Antibody Fv design against a Streptomyces tetratricopeptide repeat protein

The binder covered a mostly helical surface of this Streptomyces tetratricopeptide repeat protein: a leucine-rich patch with a glutamate on one side and a lysine and an arginine on the other. All structures were modelled, and every effect on binding is a prediction drawn from them, not a measurement.

Target: RRVLGEDHPDTLSTAFNLAIDLAELGRTEAARDLGEDTLARRRRVLGEDHPDTLKTARLLELLEATEDVPDIE

Starting Fv: VH: EVQLLESGGGLVQPGGSLRLSCAASGFRMRRSDFNWVRQAPGKGLEWVSSIKPRKNKIYYADSLKGRFTISRDNSKNTLYLQMNSLRAEDTAVYYCARRTYFFRMIWGQGTLVTVSS VL: QSVLTQPPSASGTPGQRVTISCTGTSSDDDDNEMHSWYQQLPGTAPKLLIYGIFLQASGVPNRFSGSKSGTSASLAISGLRSEDFADYYCGTRDGDEKPLVFGGGTRLEIK

Predicted starting complex, target first:
């Protein structure tokens, strides 16, 4: 299921950076959803061991860490 | 992108006081973890104090507890460091630094505090 | 006591690859996963290069890369240029309640 433009490297790079921006704004669930979609697409296009795939996976790991989430207690 | 601008440094005698300010722009202060980090001439980076987002949880380096007070005014988007009972060892460039999501530190330009005996 | 140990200096020639280590003394695995790297050019404030062990900050070229082995994190700079002359600091959190620990810094010389 490849759609023209959706899997293009520039599109995936934009999505990766948008996920970071969403997290910075406190939109953590939206950031996670976009990051997971980006990861799935990068795995398909670039493979599991590609540096960009690994960076995307790392971003998702960081979204899970409590230290990187704004303190909203 | 994000700008942090420190001010209030200067020359002060031992035992004196100074209040440093850090003006923030491009983000909402109450969502950020703010820090003061200092660097004595020719030396490395030394953490001074942090103020967490919401609830204003505050932490100080053990050696500085009691002399320095961190605070923020969210309506002015400004972080402060009140420094009392200053000593020669406090001579340093003082940086305001914002810890963003993902443990990224974004630094201001620094303001020099010189405590001369 | 959480301590990050860096060599005080490193050197290389233009075009080469240099690696700067940052070794922690903490046994807490979470602290070892949060390393960041900062570049401080002479007379300037520190600038973020790497976070999360190996993620480049915005605008940082891929020739700056990070990695980890055990309790040691590394910054690698490939294609070394004269403008890379700077002090490099690693940093990490010190547990949940003390947010910052910095290494002593590494001065990178370009020969």
């Amino acid at each position: 299921r490849r759609v023209l433009g959706e899997d293009h490297p520039d599109t995936l790079s934009t999505a990766f950076n948008l996920a970071i921006d969403l997290a910075e704004l406190g939109r953590t669930e939206a950031a996670r959803d976009l990051g997971e979609d980006t990861l799935a697409r990068r795995r398909r296009v670039l493979g599991e061991d590609h540096p960009d795939t690994l960076k995307t996976a790392r971003l998702l790991e960081l979204l899970e860490a409590t230290e990187d989430v704004p303190d909203i207690e | 992108e994000v700008q942090l601008l420190e001010s209030g440094g200067g020359l002060v005698q031992p035992g004196g006081s100074l209040r440093l300010s850090c003006a923030a722009s491009g983000f909402r202060m109450r969502r950020s973890d703010f820090n003061w980090v200092r660097q004595a001439p020719g030396k490395g980076l030394e953490w001074v104090s942090s103020i967490k987002p919401r609830k204003n949880k505050i932490y100080y380096a053990d050696s500085l507890k009691g002399r320095f007070t961190i605070s923020r005014d969210n309506s002015k988007n400004t972080l402060y460091l009140q420094m009392n009972s200053l000593r020669a060892e406090d001579t340093a460039v003082y940086y305001c630094a914002r810890r963003t999501y993902f443990f990224r530190m974004i630094w201001g330009q620094g303001t020099l505090v010189t405590v001369s005996s | 006591q959480s301590v990050l140990t860096q060599p005080p200096s490193a050197s290389g020639t233009p075009g080469q690859r240099v690696t700067i280590s940052c070794t922690g003394t903490s046994s807490d695995d979470d602290d070892n996963e949060m390393h960041s790297w900062y570049q401080q050019l002479p007379g300037t404030a520190p600038k973020l290069l790497i976070y999360g062990i190996f993620l480049q900050a915005s605008g940082v070229p891929n020739r700056f890369s990070g990695s980890k082995s055990g309790t040691s994190a590394s910054l690698a700079i490939s294609g070394l240029r004269s403008e890379d002359f700077a002090d490099y600091y690693c940093g990490t959190r010190d547990g949940d309640e003390k947010p910052l620990v910095f290494g002593g810094g590494t001065r990178l010389e370009i020969k």

Residues are numbered sequentially along each chain. Initially, CDR-H3 lay against target Ile20, Ala23, Glu24, Leu59, Leu62 and Leu63, while the light chain covered target Leu54, Lys55, Arg58 and Leu62. Each mutant was built on, and compared with, the best design so far, called the working design.

1. Heavy-chain Phe102Leu gave a predicted gain. Like the ring it replaced, this CDR-H3 leucine packed against target Ile20, Ala23, Leu59 and Leu63, but it exchanged Leu62 for Glu24. Heavy-chain Phe103 also reached target Ala65. A smaller hydrophobe may have seated the loop better, despite the loss of salt bridges to target Glu24 and Arg58. The mutant became the working design.

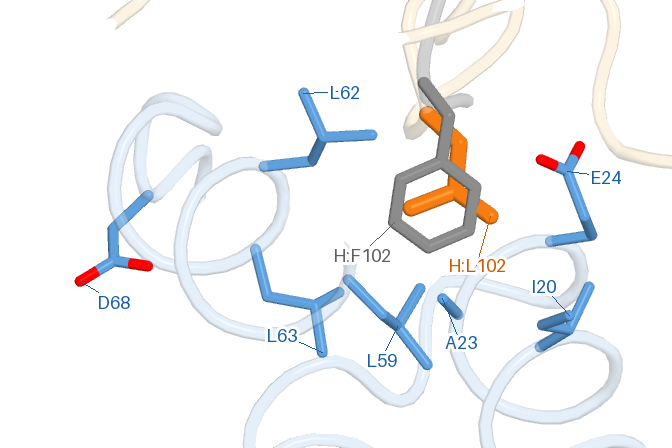
Heavy-chain Phe102Leu among target Ile20, Ala23, Leu59 and Leu63, with the old side chain gray, the new one orange and target residues blue. Only one of the repeated predictions is pictured each time, with dashes for its possible hydrogen bonds; a bond that most other predictions lack is treated as absent in the text.

2. With light-chain Gly52Trp, predicted affinity was much lower. The CDR-L2 glycine had made a backbone hydrogen bond to target Arg58. Tryptophan lost it and lay against Arg58 and Leu62, while heavy-chain Leu102 left target Leu59 and Leu63. The bulky ring probably kept CDR-H3 from settling.

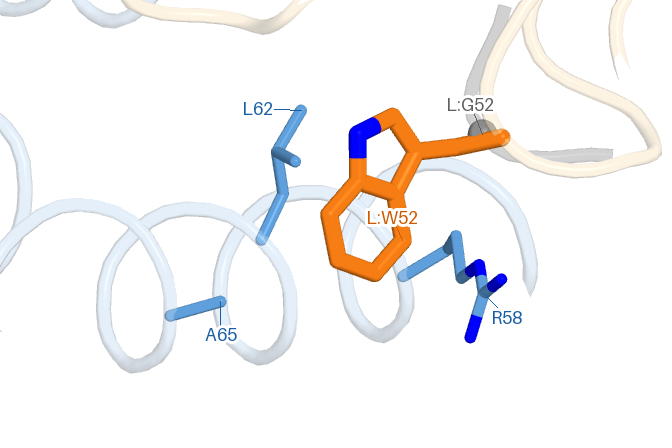
Light-chain Gly52Trp beside target Arg58 and Leu62.

3. Light-chain Phe54Gly was strongly disfavored by the calculation. The CDR-L2 ring had rested on target Leu54, Lys55 and Arg58, and without it no reliable binding mode emerged. Lysine and arginine have long nonpolar stems, which glycine has no side chain to cover.

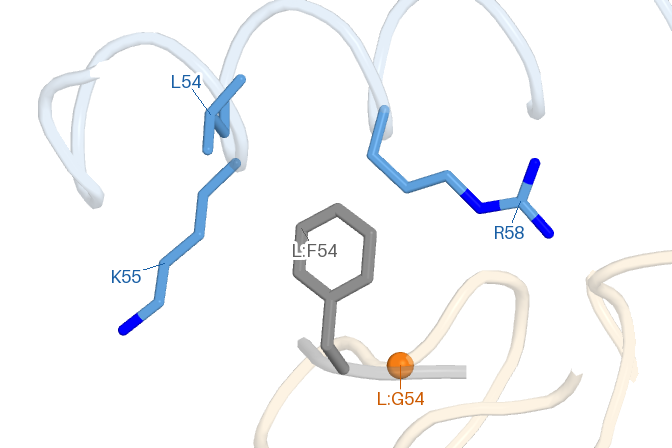
Light-chain Phe54Gly, overlaid on the earlier design's pose, with target Leu54, Lys55 and Arg58.

4. Heavy-chain Arg54Gly with light-chain Asp28Asn/Leu55Phe underperformed in silico. Glycine gave up the arginine's contact with target Val69, and position 28 made no lasting contact either way. Light-chain 55 moved from target Lys55 and Arg58 to Arg58, Leu59 and Leu62. The binder shifted, and heavy-chain Leu102 again lost target Leu59 and Leu63, though no single change could be blamed.

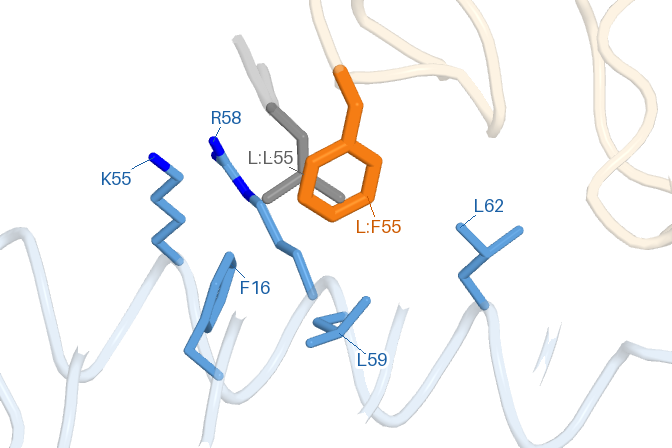
Light-chain Leu55Phe near target Lys55, Arg58, Leu59 and Leu62.

5. Light-chain Gly52Tyr made the modelled interaction much weaker. Tyrosine kept the backbone hydrogen bond to target Arg58 and added packing on Arg58, Glu61 and Leu62, yet the binder moved and heavy-chain Leu102 lost target Leu59. Taken with tryptophan, this suggested that bulk mattered more here than the hydrogen bond.

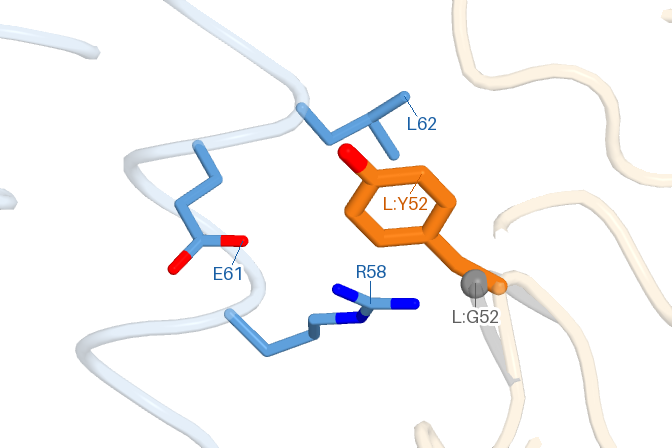
Light-chain Gly52Tyr against target Arg58, Glu61 and Leu62.

6. Heavy-chain Tyr101Ile with light-chain Phe54Ile/Arg93Tyr raised predicted affinity. Ile101 gave up the tyrosine's packing on target Ala23, Glu24 and Gly26, but kept a backbone hydrogen bond to Thr66, added one to Glu24 and packed on Thr66. Light-chain Ile54 covered the same residues as phenylalanine, and position 93 had no persistent contact before or after. The credit could not be divided, and all three changes were carried forward.

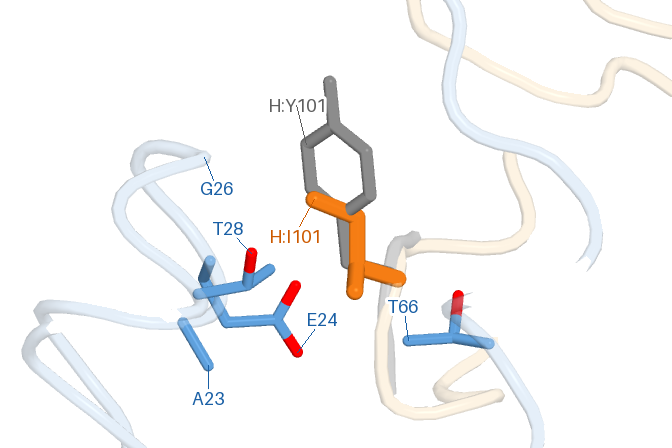
Heavy-chain Tyr101Ile with target Ala23, Glu24, Gly26 and Thr66.

7. Heavy-chain Arg31Leu/Leu102Lys with light-chain Gly52Gln produced a large predicted loss, and the complex could not be modelled with confidence. Arg31 had only grazed the target's C-terminal tail. The likelier causes were a charge in the hydrophobic site of Leu102 and added bulk at Gly52, but these were not separated.

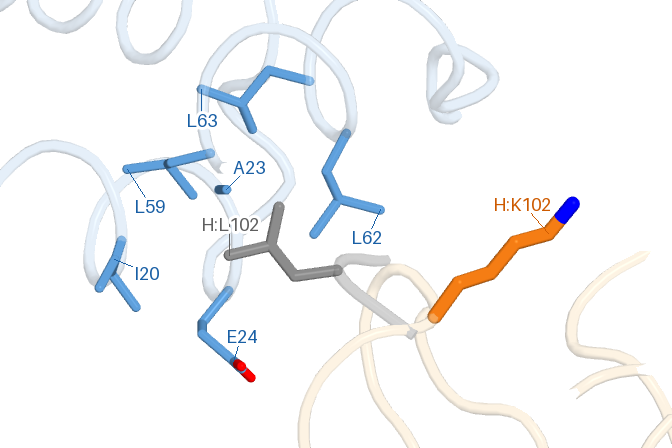
Heavy-chain Leu102Lys amid target Ile20, Ala23, Leu59 and Leu63.

8. Light-chain Met34Arg weakened the modelled interaction. The CDR-L1 methionine had packed on target Leu62, whereas arginine only brushed Leu62 and Ala65. Light-chain Glu33 also lost its backbone hydrogen bond to target Arg58. A charged group was probably a poor cover for the leucine.

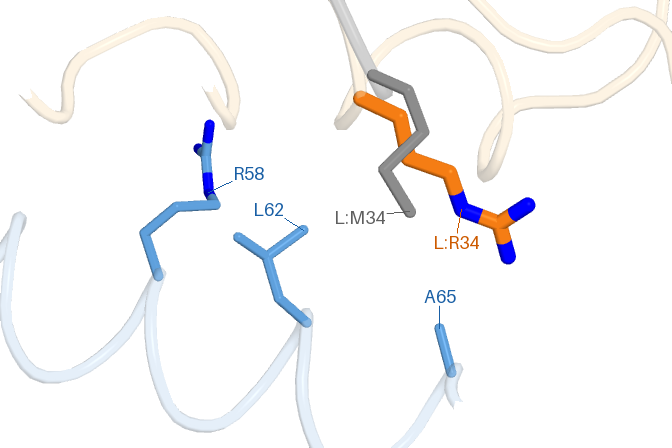
Light-chain Met34Arg near target Arg58, Leu62 and Ala65.

9. Light-chain Gly95Lys left predicted affinity about the same. The CDR-L3 glycine had no stable contact, and lysine merely skimmed target Ala65, as expected at the rim of an interface. The change was not kept.

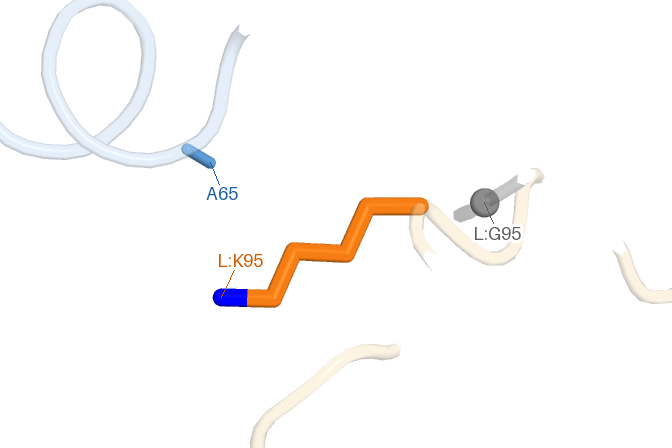
Light-chain Gly95Lys beside target Ala65.

10. For heavy-chain Thr100Asn, predicted affinity was lower. Both CDR-H3 residues hydrogen-bonded to target Glu24, but only threonine also packed against it. Its branched shape and methyl group may have supplied a fit that new contacts elsewhere, including a salt bridge from heavy-chain Arg31 to target Asp71, did not replace.

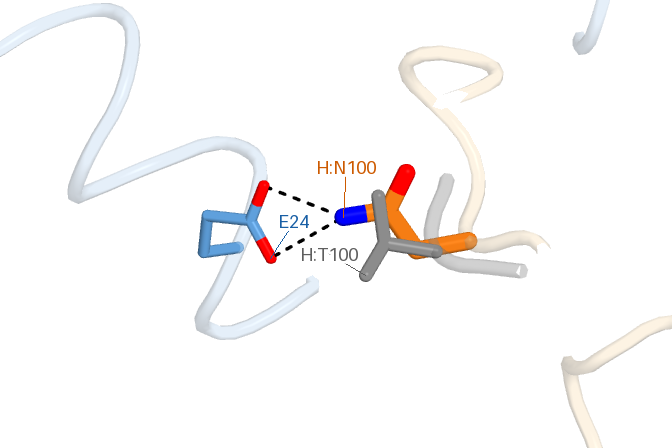
Heavy-chain Thr100Asn with target Glu24.

11. Light-chain Ile53Asp made no clear difference in silico. The CDR-L2 isoleucine had hardly reached target Arg58, while aspartate packed against it and formed a salt bridge. Light-chain Glu33 meanwhile lost its backbone hydrogen bond to that arginine. The new ion pair may only have repaid the cost of shedding water, and isoleucine was retained.

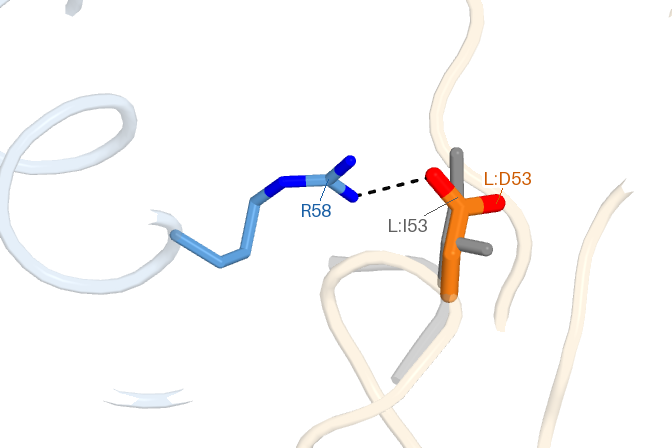
Light-chain Ile53Asp with target Arg58.

12. Heavy-chain Ile101Thr/Phe103His with light-chain Ile54Phe was disfavored by the calculation. Thr101 still packed on target Thr66 but lost the backbone hydrogen bonds to Glu24 and Thr66. His103 kept target Leu62 but not the phenylalanine's contacts with Ala65 and Thr66. Light-chain 54 kept its partners, so the more polar CDR-H3 was a plausible, though unproven, cause.

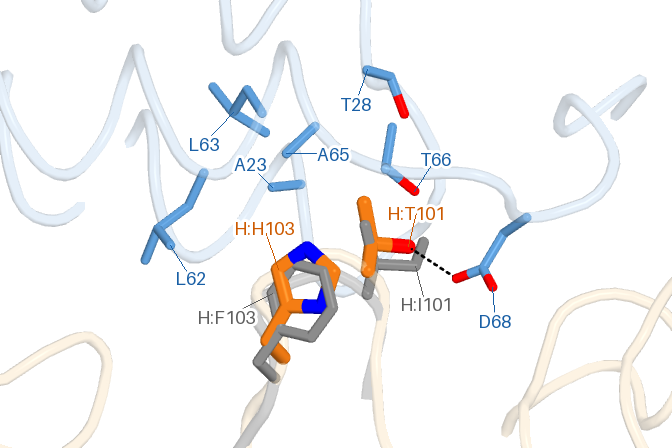
Heavy-chain Ile101Thr/Phe103His near target Leu62, Ala65 and Thr66.

13. Heavy-chain Ile101Leu/Leu102Ser with light-chain Gly52Leu underperformed badly in silico and yielded no dependable pose. Serine could hardly fill the site between target Ile20, Leu59 and Leu63, and leucine put bulk where glycine had met target Arg58. Either could have been responsible, as could the altered branching at position 101, beside target Thr66.

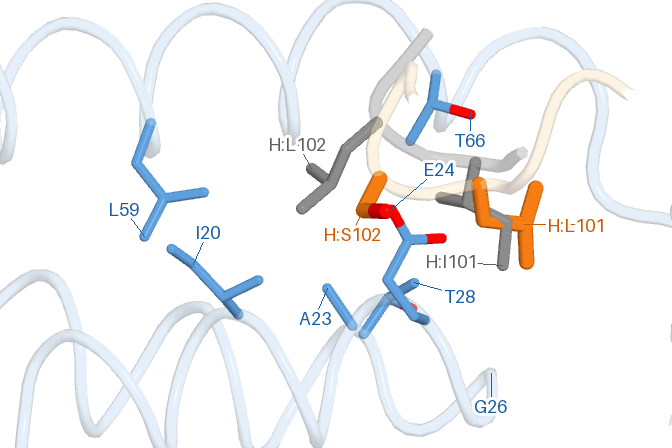
Heavy-chain Ile101Leu/Leu102Ser, overlaid on the earlier design's pose, with target Ile20, Glu24, Leu59 and Thr66.

14. With light-chain Asp96Asn, the modelled interaction was essentially unchanged. This CDR-L3 position traded a glancing contact with target Val69 for similarly faint ones with Ala65 and Asp68. Its charge appeared to matter little, and the working design stayed as it was.

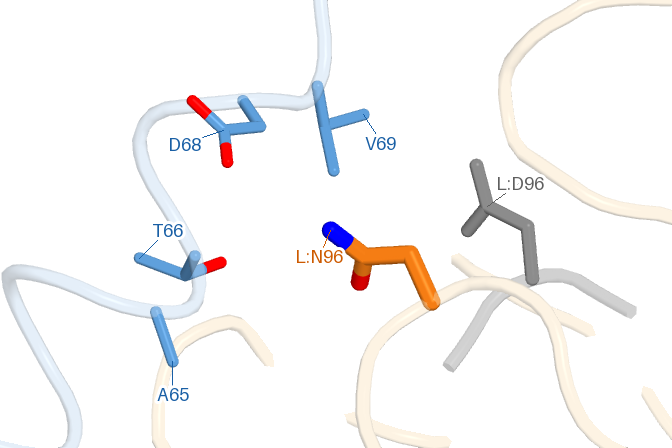
Light-chain Asp96Asn near target Ala65, Asp68 and Val69.

15. Heavy-chain Ile101Phe/Phe103Asn with light-chain Tyr51Arg lowered predicted affinity sharply, leaving the binder's placement uncertain. Phe103 and the framework residue Tyr51 had both packed on target Leu62, so polar replacements probably stripped its nonpolar cover. The effect of a ring at position 101 could not be told apart.

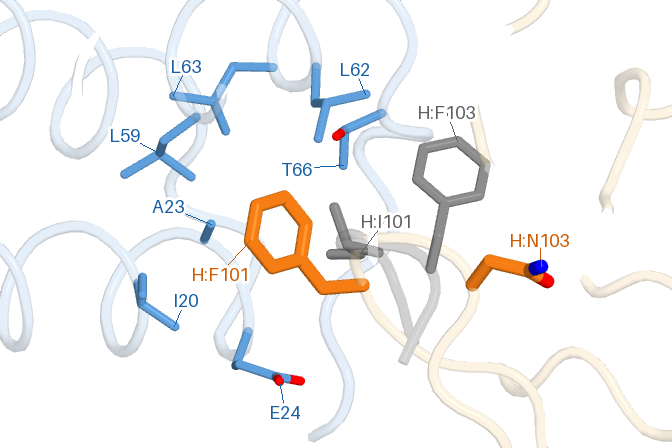
Heavy-chain Ile101Phe/Phe103Asn with target Glu24, Leu62, Leu63 and Thr66.

16. Heavy-chain Ile101Val with light-chain Gln56Tyr/Asp96Leu brought a large predicted loss. Valine kept its contacts with target Thr66 but lost the backbone hydrogen bond to Glu24. In CDR-L2, tyrosine only grazed target Lys55, to which glutamine had hydrogen-bonded, and Leu96 made no lasting contact. The missing hydrogen bonds may have contributed, but did not clearly explain so large a drop.

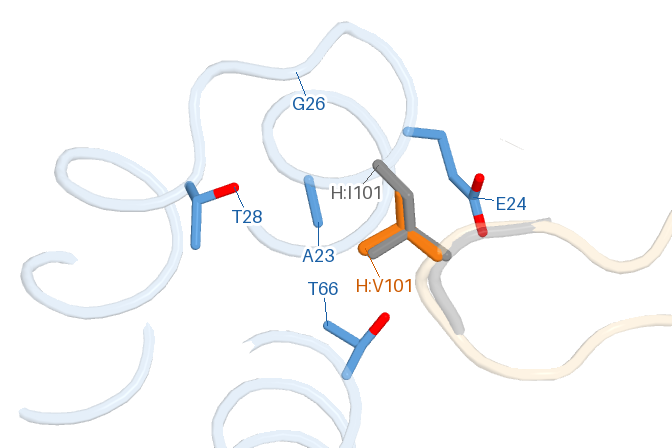
Heavy-chain Ile101Val with target Ala23, Glu24 and Thr66.

17. Light-chain Glu33Ile strengthened the modelled interaction. The CDR-L1 glutamate had made a backbone hydrogen bond to target Arg58, whereas isoleucine packed against Arg58, Glu61 and Leu62. It probably extended the nonpolar cover while removing a negative charge near Glu61. The change was kept.

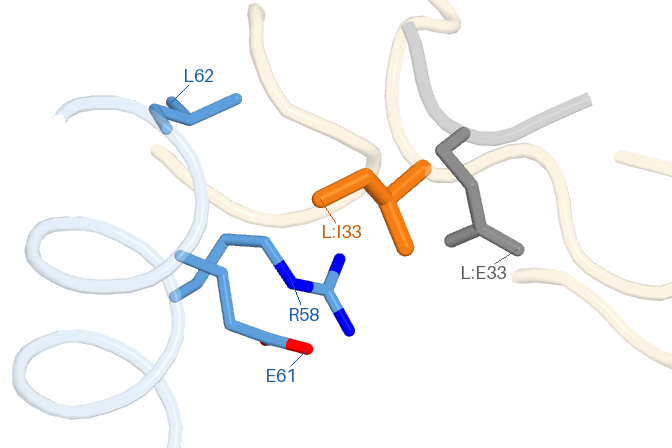
Light-chain Glu33Ile against target Arg58, Glu61 and Leu62.

Mutant 17 was the best overall, carrying heavy-chain Tyr101Ile/Phe102Leu and light-chain Glu33Ile/Phe54Ile/Arg93Tyr. It far outperformed the starting Fv in silico, with a confidently modelled interface.

Final Fv: VH: EVQLLESGGGLVQPGGSLRLSCAASGFRMRRSDFNWVRQAPGKGLEWVSSIKPRKNKIYYADSLKGRFTISRDNSKNTLYLQMNSLRAEDTAVYYCARRTILFRMIWGQGTLVTVSS VL: QSVLTQPPSASGTPGQRVTISCTGTSSDDDDNIMHSWYQQLPGTAPKLLIYGIILQASGVPNRFSGSKSGTSASLAISGLRSEDFADYYCGTYDGDEKPLVFGGGTRLEIK

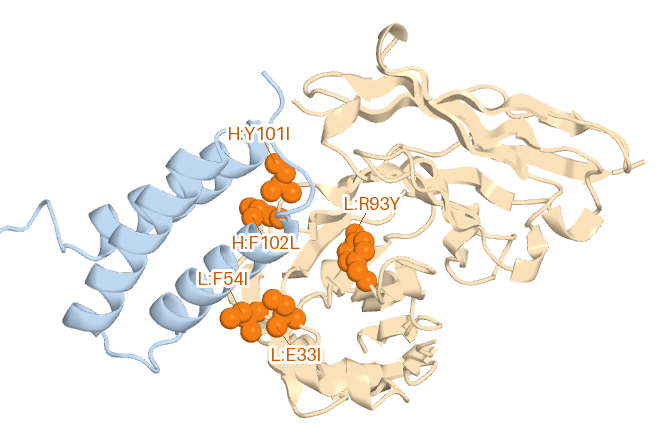
The final complex, with the target pale blue, the binder pale orange and side chains that differ from the start as orange spheres.

Overall, the predictions favored close nonpolar packing on the target's helices. Heavy-chain 102 preferred leucine to phenylalanine against target Ile20, Ala23, Leu59 and Leu63. Target Leu62 was best covered by light-chain Ile33, Met34 and Tyr51 with heavy-chain Phe103. Light-chain 54 needed a substantial side chain, isoleucine or phenylalanine among those tried, over target Leu54, Lys55 and Arg58. Isoleucine at heavy-chain 101 lay on target Thr66, though it was never tested alone.

Polar contacts flanked this core. Target Glu24 was held by heavy-chain Thr100, favored over asparagine, and by a salt bridge from heavy-chain Arg104, which was never varied. Light-chain Gln56 hydrogen-bonded to target Lys55, and the backbone of light-chain Gly52 to Arg58.

The calculations argued against aromatic bulk at light-chain 52, glycine at light-chain 54 and arginine at light-chain 34. Less directly, through combined mutants, they disfavored polar residues at heavy-chain 102 and 103. An added salt bridge to target Arg58 and single changes at light-chain 95 and 96 offered no predicted gain.